# Shaping a nanobody against an anti-anti-sigma factor

A methionine juts from a helix of the anti-anti-sigma regulatory factor of Cyanobium gracile, offering a flexible, oily side chain to an approaching nanobody. Every structure and outcome here is computed, and none comes from a measurement.

Target sequence: MIHPSGILDEVSGRALLGEVCQALSAGEERVVIACEGITFMDSNGFSALVRCLKKVREAGHRLSLQSPGPQMKMVLEMTGTDKIFEVV

Starting nanobody: QVKLEESGGGLVQAGRSLRLSCAASEHTFSSLGVGWFRQAPGKERESVAVIDSDGFPLSYADSVKGRFTISRDNAKKTLYLQMNSLKPEDTAVYYCAALNNSRDELFSWGQGTQVTVSS

Modelled complex:
């Protein structure tokens, strides 16, 4: 399980993608991102999250978002992308 | 802060097509998630289509799937919406929006362009 915290932006988004890729290389079939520590997600952070989803799906695996906060939920809902992310 | 300007709206007959354009004034356009939204009279604003910074469409409203196509040209800083097989239910003000990198607002919005579909 991966635990990003604070602002999900360009820098932390690149780090998150790196952690996801490492989990896939380690053979993880279900990658879980614990989102409770994310206080804000900007557009670059959103793009990084989408890239994580694409990477996991390209590997034939599943990505789950755990406990997204209110601001993150609002971004997903307003963009209609809550339909493509599995929230647990 | 990105400035957005929509164009291409108008009055069209049902069954016809219309193409909306959204011009951005900022070089940062290419790094932003962007989308089209619409608001019909007496209704809340709804997402129509959203596309990521890489040009991959992320979502379409169920009511427009198969009829509308979102695309972007990052070199021209332009977002497009191709609207085919238009229905009177598509009548609305259409807004271009960009997801912010700022804490102050979730989206930057254009002023909107009216699309009216007559039966």
């Amino acid at each position: 399980m991966i635990h990003p915290s604070g602002i999900l932006d360009e820098v932390s988004g690149r780090a998150l993608l790196g952690e996801v890729c490492q989990a896939l290389s380690a053979g993880e079939e279900r990658v879980v991102i614990a989102c409770e520590g994310i206080t804000f997600m900007d557009s670059n952070g959103f793009s990084a999250l989408v890239r994580c989803l694409k990477k996991v799906r390209e590997a034939g695996h599943r990505l789950s978002l755990q406990s997204p906060g209110p601001q993150m939920k609002m971004v997903l809902e307003m963009t209609g992308t809550d339909k493509i992310f599995e929230v647990v | 802060q990105v400035k957005l300007e929509e164009s291409g709206g108008g009055l069209v007959q049902a069954g016809r097509s219309l193409r909306l354009s959204c011009a951005a004034s900022e070089h940062t356009f290419s790094s932003l998630g962007v989308g089209w939204f619409r608001q019909a009279p007496g209704k809340e604003r709804e997402s129509v289509a959203v596309i990521d910074s890489d040009g991959f469409p992320l979502s379409y409203a169920d009511s427009v799937k198969g009829r509308f196509t979102i695309s972007r040209d990052n070199a021209k800083k332009t977002l497009y919406l191709q609207m085919n097989s238009l229905k009177p239910e598509d009548t609305a003000v259409y807004y271009c929006a960009a997801l912010n990198n700022s804490r102050d607002e979730l989206f930057s919005w254009g002023q909107g362009t009216q699309v009216t579909v007559s039966s």

Numbering runs sequentially along each chain, without an antibody scheme. All replacements are in the binder, and each variant is made from the current lead, initially the starting nanobody.

## Variant 1

Does p.Phe56Val + p.Leu58Val + p.Arg103Pro raise, lower or preserve predicted binding? It lowers it. In CDR2, Val56 hardly reaches target Lys54, and Val58 keeps target Val50 but loses Phe46 and Thr81. In CDR3, Pro103 keeps target Phe40 but loses Ile7. Shorter side chains probably cover too little surface, though no single replacement can be blamed.

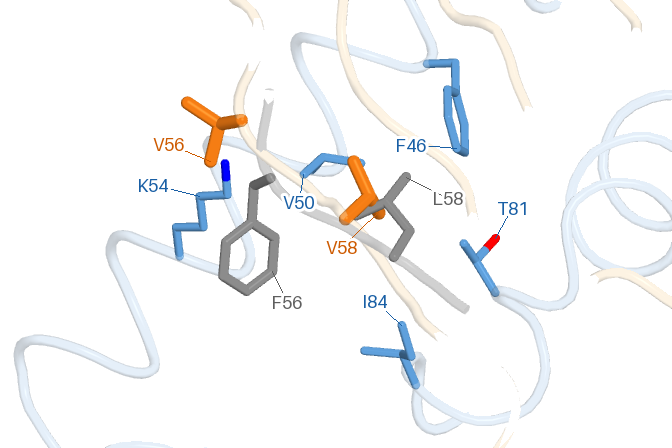
Replacements p.Leu58Val and p.Phe56Val, old side chains gray and new orange, with target Phe46, Val50 and Lys54 in blue. Each close-up shows one of several predicted models, with close polar atoms joined by dashes; the text counts only contacts that most of the models share.

## Variant 2

True or false: p.Leu106Pro would cost the binder some binding. True, the predicted loss is large. Leu106 in CDR3 rests on target Met74, Val75 and Met78, a hydrophobic patch suited to leucine. Proline is shorter and constrains the backbone, but the variant cannot be placed reliably, so its contacts are unknown.

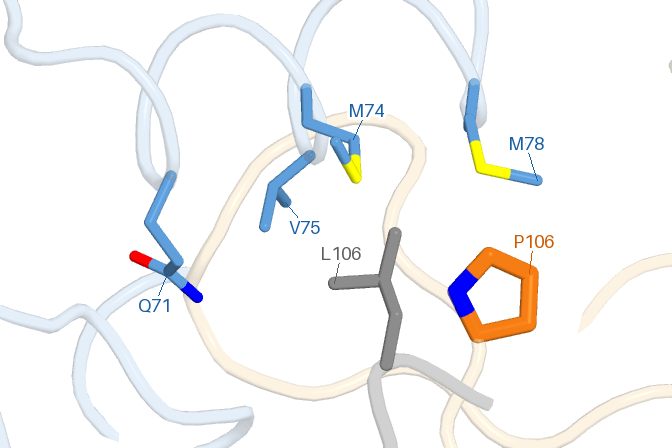
Replacement p.Leu106Pro, laid onto the earlier pose beside target Met74, Val75 and Met78.

## Variant 3

Is p.Leu99Ala + p.Ser102His + p.Arg103Leu expected to enhance or reduce affinity? To reduce it sharply. In the lead's CDR3, Leu99 meets target Ser43, Phe46 and Val75, Ser102 grazes target Phe40, and Arg103 lies against target Ile7 and Phe40. No dependable complex emerges, so lost packing at position 99 is only one possible cause.

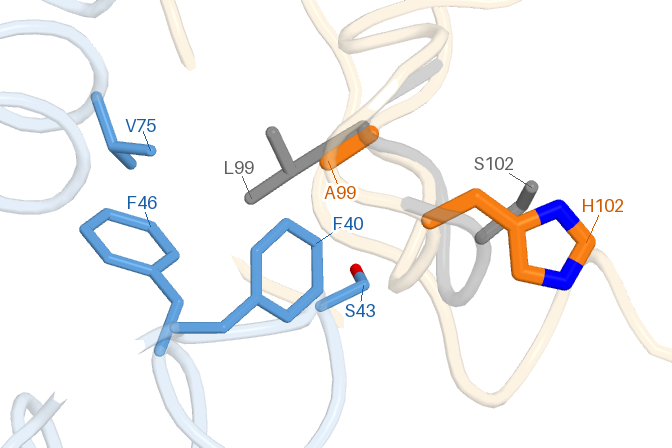
Replacements p.Leu99Ala and p.Ser102His, laid onto the earlier pose near target Phe40, Ser43 and Phe46.

## Variant 4

Is p.Gly33Val + p.Leu99Trp + p.Leu106Pro a good or bad idea for binding? A good one: predicted affinity rises, and this becomes the current lead. Val33 in CDR1 keeps glycine's backbone hydrogen bond to target Ser43 and adds packing on Ser43 and Phe46. Trp99 loses leucine's backbone bond to target Ser43 but extends its packing to Met41 and Asp42.

Pro106, harmful alone, now covers the patch that leucine did. The added bulk elsewhere may make proline acceptable, but the credit cannot be divided.

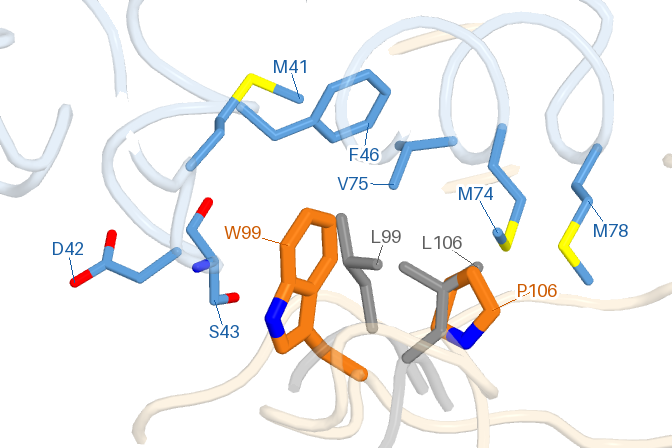
Replacements p.Leu99Trp and p.Leu106Pro with target Asp42, Ser43, Phe46, Met74 and Met78.

## Variant 5

Is the p.Ser53Thr + p.Phe107Val variant worse at binding than the current lead? Yes, it is predicted to be far worse. Thr53 in CDR2 gains a hydrogen bond to target Ser47, while Val107 in CDR3 keeps target Met78 but loses Thr79. The missing aromatic ring may matter more than the new bond.

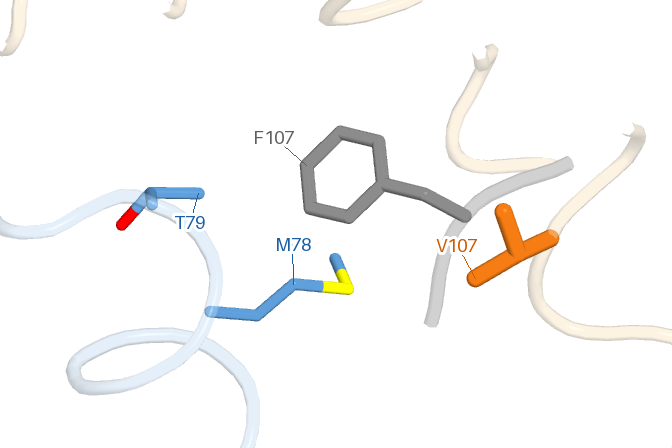
Replacement p.Phe107Val with target Met78 and Thr79.

## Variant 6

Would p.Phe56Gln strengthen the binder's grip? No, it greatly weakens the modelled grip. Phe56 lies against target Arg51 and Lys54, whereas glutamine only brushes Arg51. These charged residues have long hydrocarbon stems, which probably suit a broad ring better than a flexible amide.

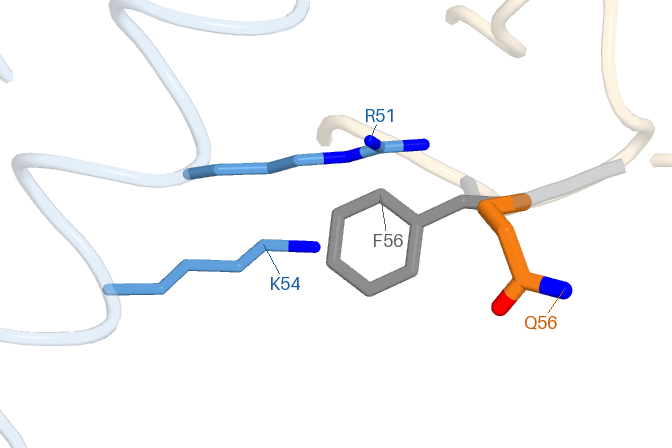
Replacement p.Phe56Gln with target Arg51 and Lys54.

## Variant 7

Does p.Ser31His + p.Val33Leu + p.Arg103Leu raise, lower or preserve binding? It lowers predicted binding considerably. Position 31 in CDR1 stays peripheral. Leu33 and Leu103 keep their predecessors' packing partners but lose hydrogen bonds to target Ser43 and the Thr39 backbone, respectively. Binder Pro106 also loses target Val75 and Met78, suggesting a wider disturbance.

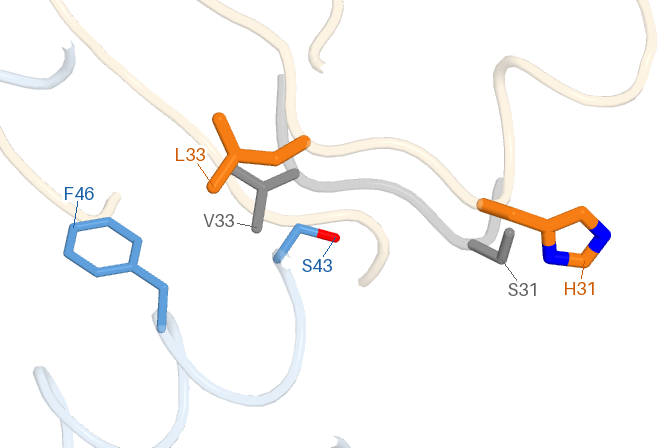
Replacements p.Val33Leu and p.Ser31His with target Ser43 and Phe46.

## Variant 8

True or false: p.Ser59Asn would cost some binding. False, predicted binding improves, and Asn59 joins the current lead. Serine at this CDR2 position only skims target Thr79 and Thr81. Asparagine hydrogen-bonds to the Thr79 backbone and rests against Thr81, plausibly because its polar side chain reaches farther.

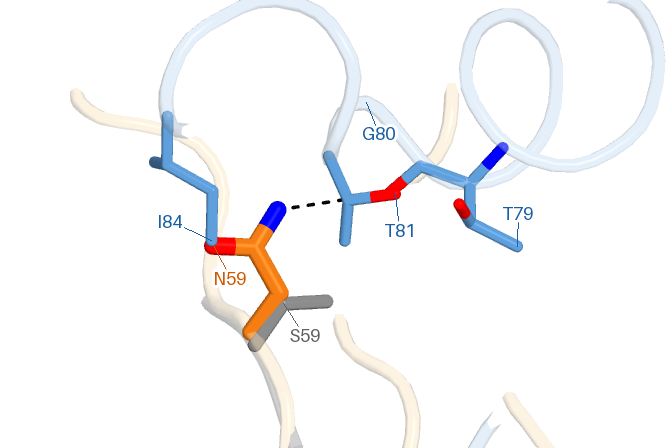
Replacement p.Ser59Asn with target Thr79, Gly80 and Thr81.

## Variant 9

Is p.Trp99Leu expected to enhance or reduce affinity? To reduce it. Leucine regains the backbone bond to target Ser43 and still meets Phe46 and Val75, but gives up Asp42. Binder Val33 also stops packing against target Ser43. This isolates a benefit of tryptophan, whose wide ring probably fills the site better.

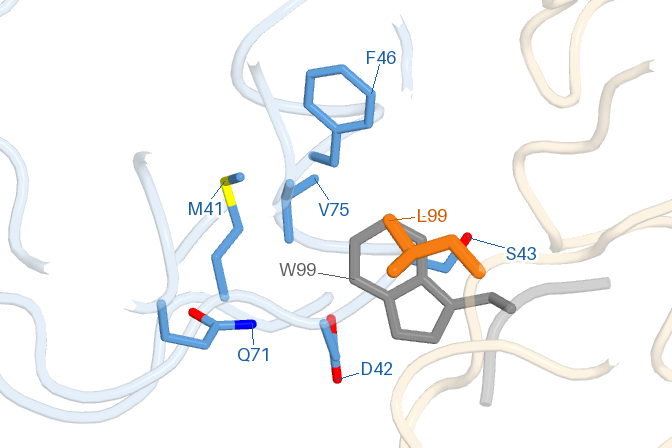
Replacement p.Trp99Leu with target Asp42, Ser43, Phe46 and Val75.

## Variant 10

Is p.Pro106Ile a good or bad idea for binding? A bad one: computed binding drops steeply. Isoleucine keeps target Met74 but loses Met78, and binder Arg103 loses its bond to the target Thr39 backbone. In this version of CDR3, proline may hold a shape that the branched isoleucine cannot.

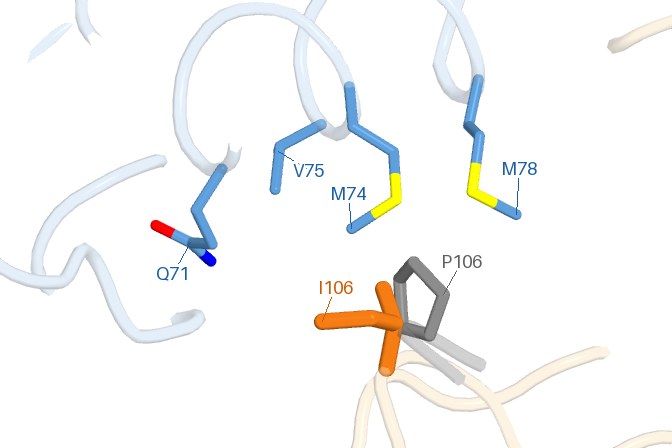
Replacement p.Pro106Ile with target Met74, Val75 and Met78.

## Variant 11

Is the p.Leu58Glu + p.Trp99Leu variant worse at binding than the current lead? Yes, far worse in the prediction, with no trustworthy placement on the target. Leu58 had covered target Phe46, Ser47 and Val50. Since Leu99 alone costs less, glutamate likely adds harm by bringing charge to a largely nonpolar surface.

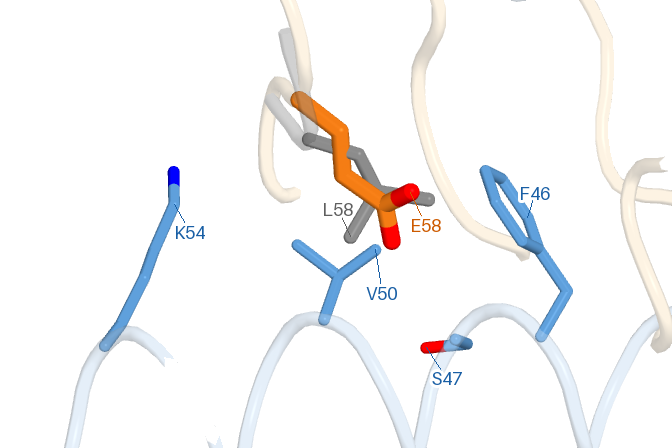
Replacement p.Leu58Glu, laid onto the earlier pose beside target Phe46, Ser47 and Val50.

## Variant 12

Would p.Asn59Ser + p.Trp99Leu strengthen the grip? No, the predicted grip weakens. Ser59 keeps the bond to the target Thr79 backbone but rests on Gly80 instead of Thr81, and Leu99 again misses target Asp42. The result agrees with the separate comparisons at both positions.

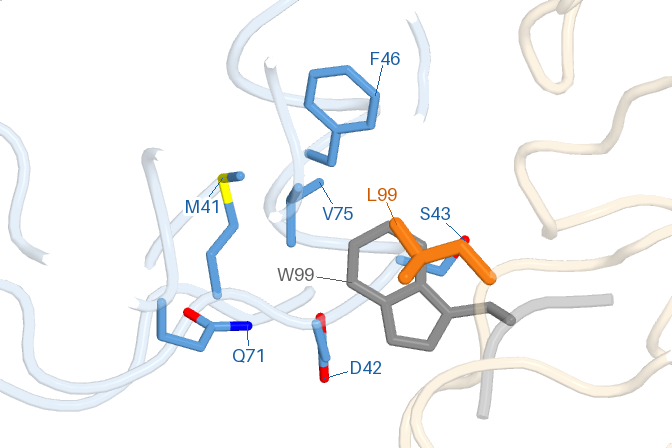
Replacement p.Trp99Leu with target Met41, Asp42, Ser43 and Phe46.

## Variant 13

Does p.Leu32Asn + p.Glu105Arg raise, lower or preserve binding? It raises predicted binding, and both replacements enter the current lead. Asn32 in CDR1 settles against target Ser43, which leucine scarcely reached. Position 105 in CDR3 has no consistent target contact before or after its charge reversal, and binder Asn59 loses its bond to target Thr79. The contacts do not clearly explain the gain.

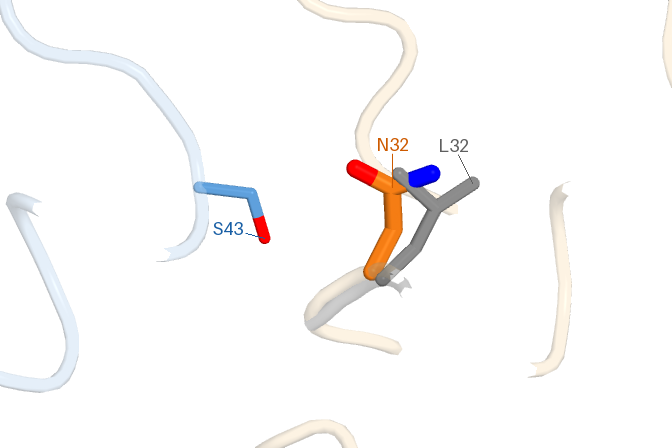
Replacement p.Leu32Asn with target Ser43.

## Variant 14

True or false: p.Asp54Asn + p.Phe56Trp would cost some binding. False, predicted binding stays about the same, and the current lead stands. Asn54 in CDR2 gives up the salt bridge to target Arg51, while Trp56 keeps target Arg51 but loses Lys54. The larger ring, or binder Asn59's restored bond to target Thr79, may compensate.

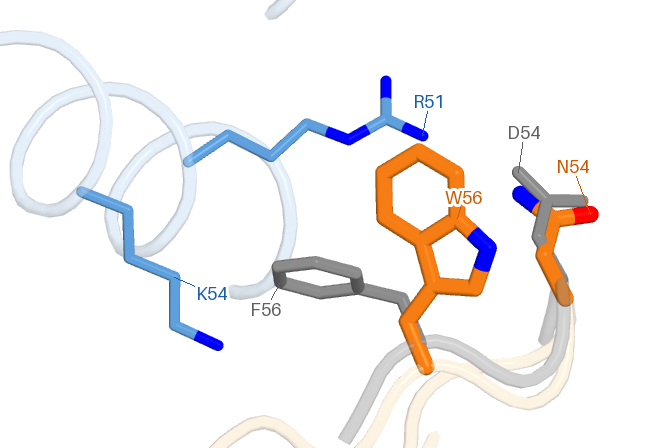
Replacements p.Phe56Trp and p.Asp54Asn with target Arg51 and Lys54.

## Variant 15

Is p.Val50Thr + p.Asn59Tyr + p.Trp99Ile expected to enhance or reduce affinity? To reduce it greatly. Thr50 in CDR2 nearly loses valine's contact with target Thr79, and Ile99 trades target Asp42 and Val75 for Thr79. Tyr59 spreads beyond target Thr81 to Gly80 and Ile84, so touching more residues guarantees nothing. Any of the three replacements could contribute.

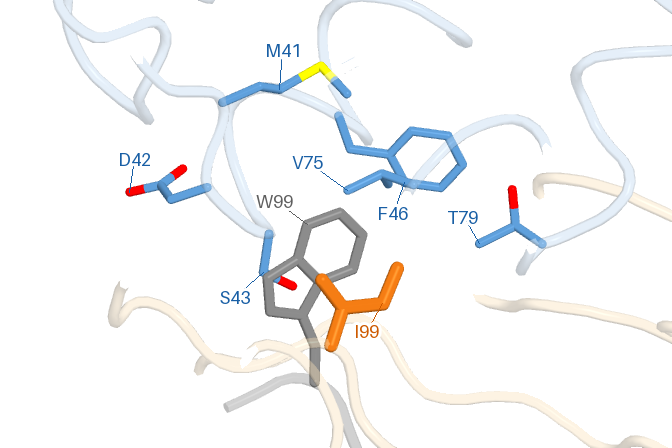
Replacement p.Trp99Ile with target Asp42, Phe46, Val75 and Thr79.

## Variant 16

Is p.Val33Tyr + p.Phe56Leu + p.Pro106Ile a good or bad idea for binding? A bad one: predicted binding falls sharply. Tyr33 loses the backbone bond to target Ser43, Leu56 leaves target Arg51 and only grazes Lys54, and Ile106 loses target Val75. Isoleucine was already costly alone, so the other replacements' share is uncertain.

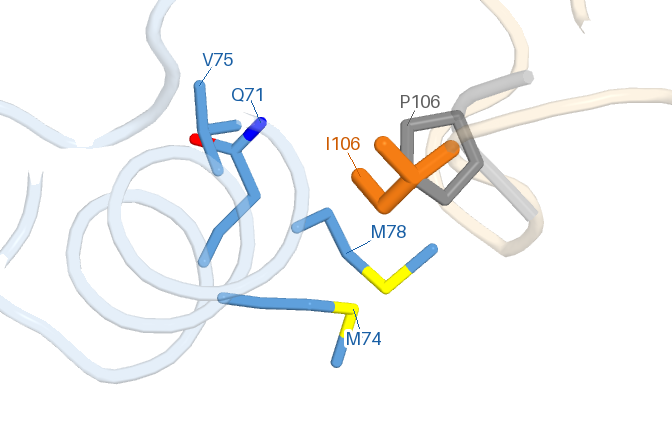
Replacement p.Pro106Ile with target Gln71, Met74, Val75 and Met78.

## What this target wants

The best design is variant 13, predicted to bind far better than the start, with a confidently modelled interface. It carries p.Leu32Asn + p.Gly33Val + p.Ser59Asn + p.Leu99Trp + p.Glu105Arg + p.Leu106Pro.

Final nanobody: QVKLEESGGGLVQAGRSLRLSCAASEHTFSSNVVGWFRQAPGKERESVAVIDSDGFPLNYADSVKGRFTISRDNAKKTLYLQMNSLKPEDTAVYYCAAWNNSRDRPFSWGQGTQVTVSS

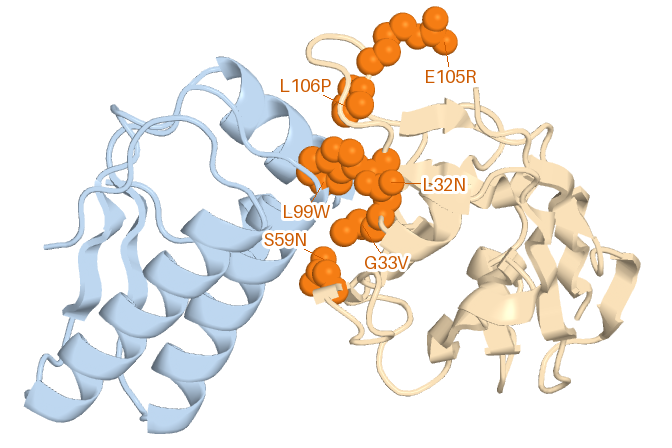
The final complex, target pale blue and binder pale orange, with side chains that differ from the start as orange spheres.

The predictions favor a hydrophobic center: binder Trp99, Val33 and Leu58 around target Phe46, and binder Pro106 and Phe107 over target Met78. Proline is favored only in designs that also carry Val33 and Trp99. At the rim, they favor an aromatic ring at binder position 56 against target Arg51, and asparagine at 59 beside target Thr81. Hydrogen bonds from binder Val33 and Arg103 to target Ser43 and Thr39 accompany this packing, while binder Asn32 and Arg105 are supported only as a pair.

The predictions argue against smaller side chains at binder positions 56 and 99 and against isoleucine at 106. Less certainly, because these came with other replacements, they disfavor charge at 58, a side chain larger than valine at 33, and losing the ring at 107.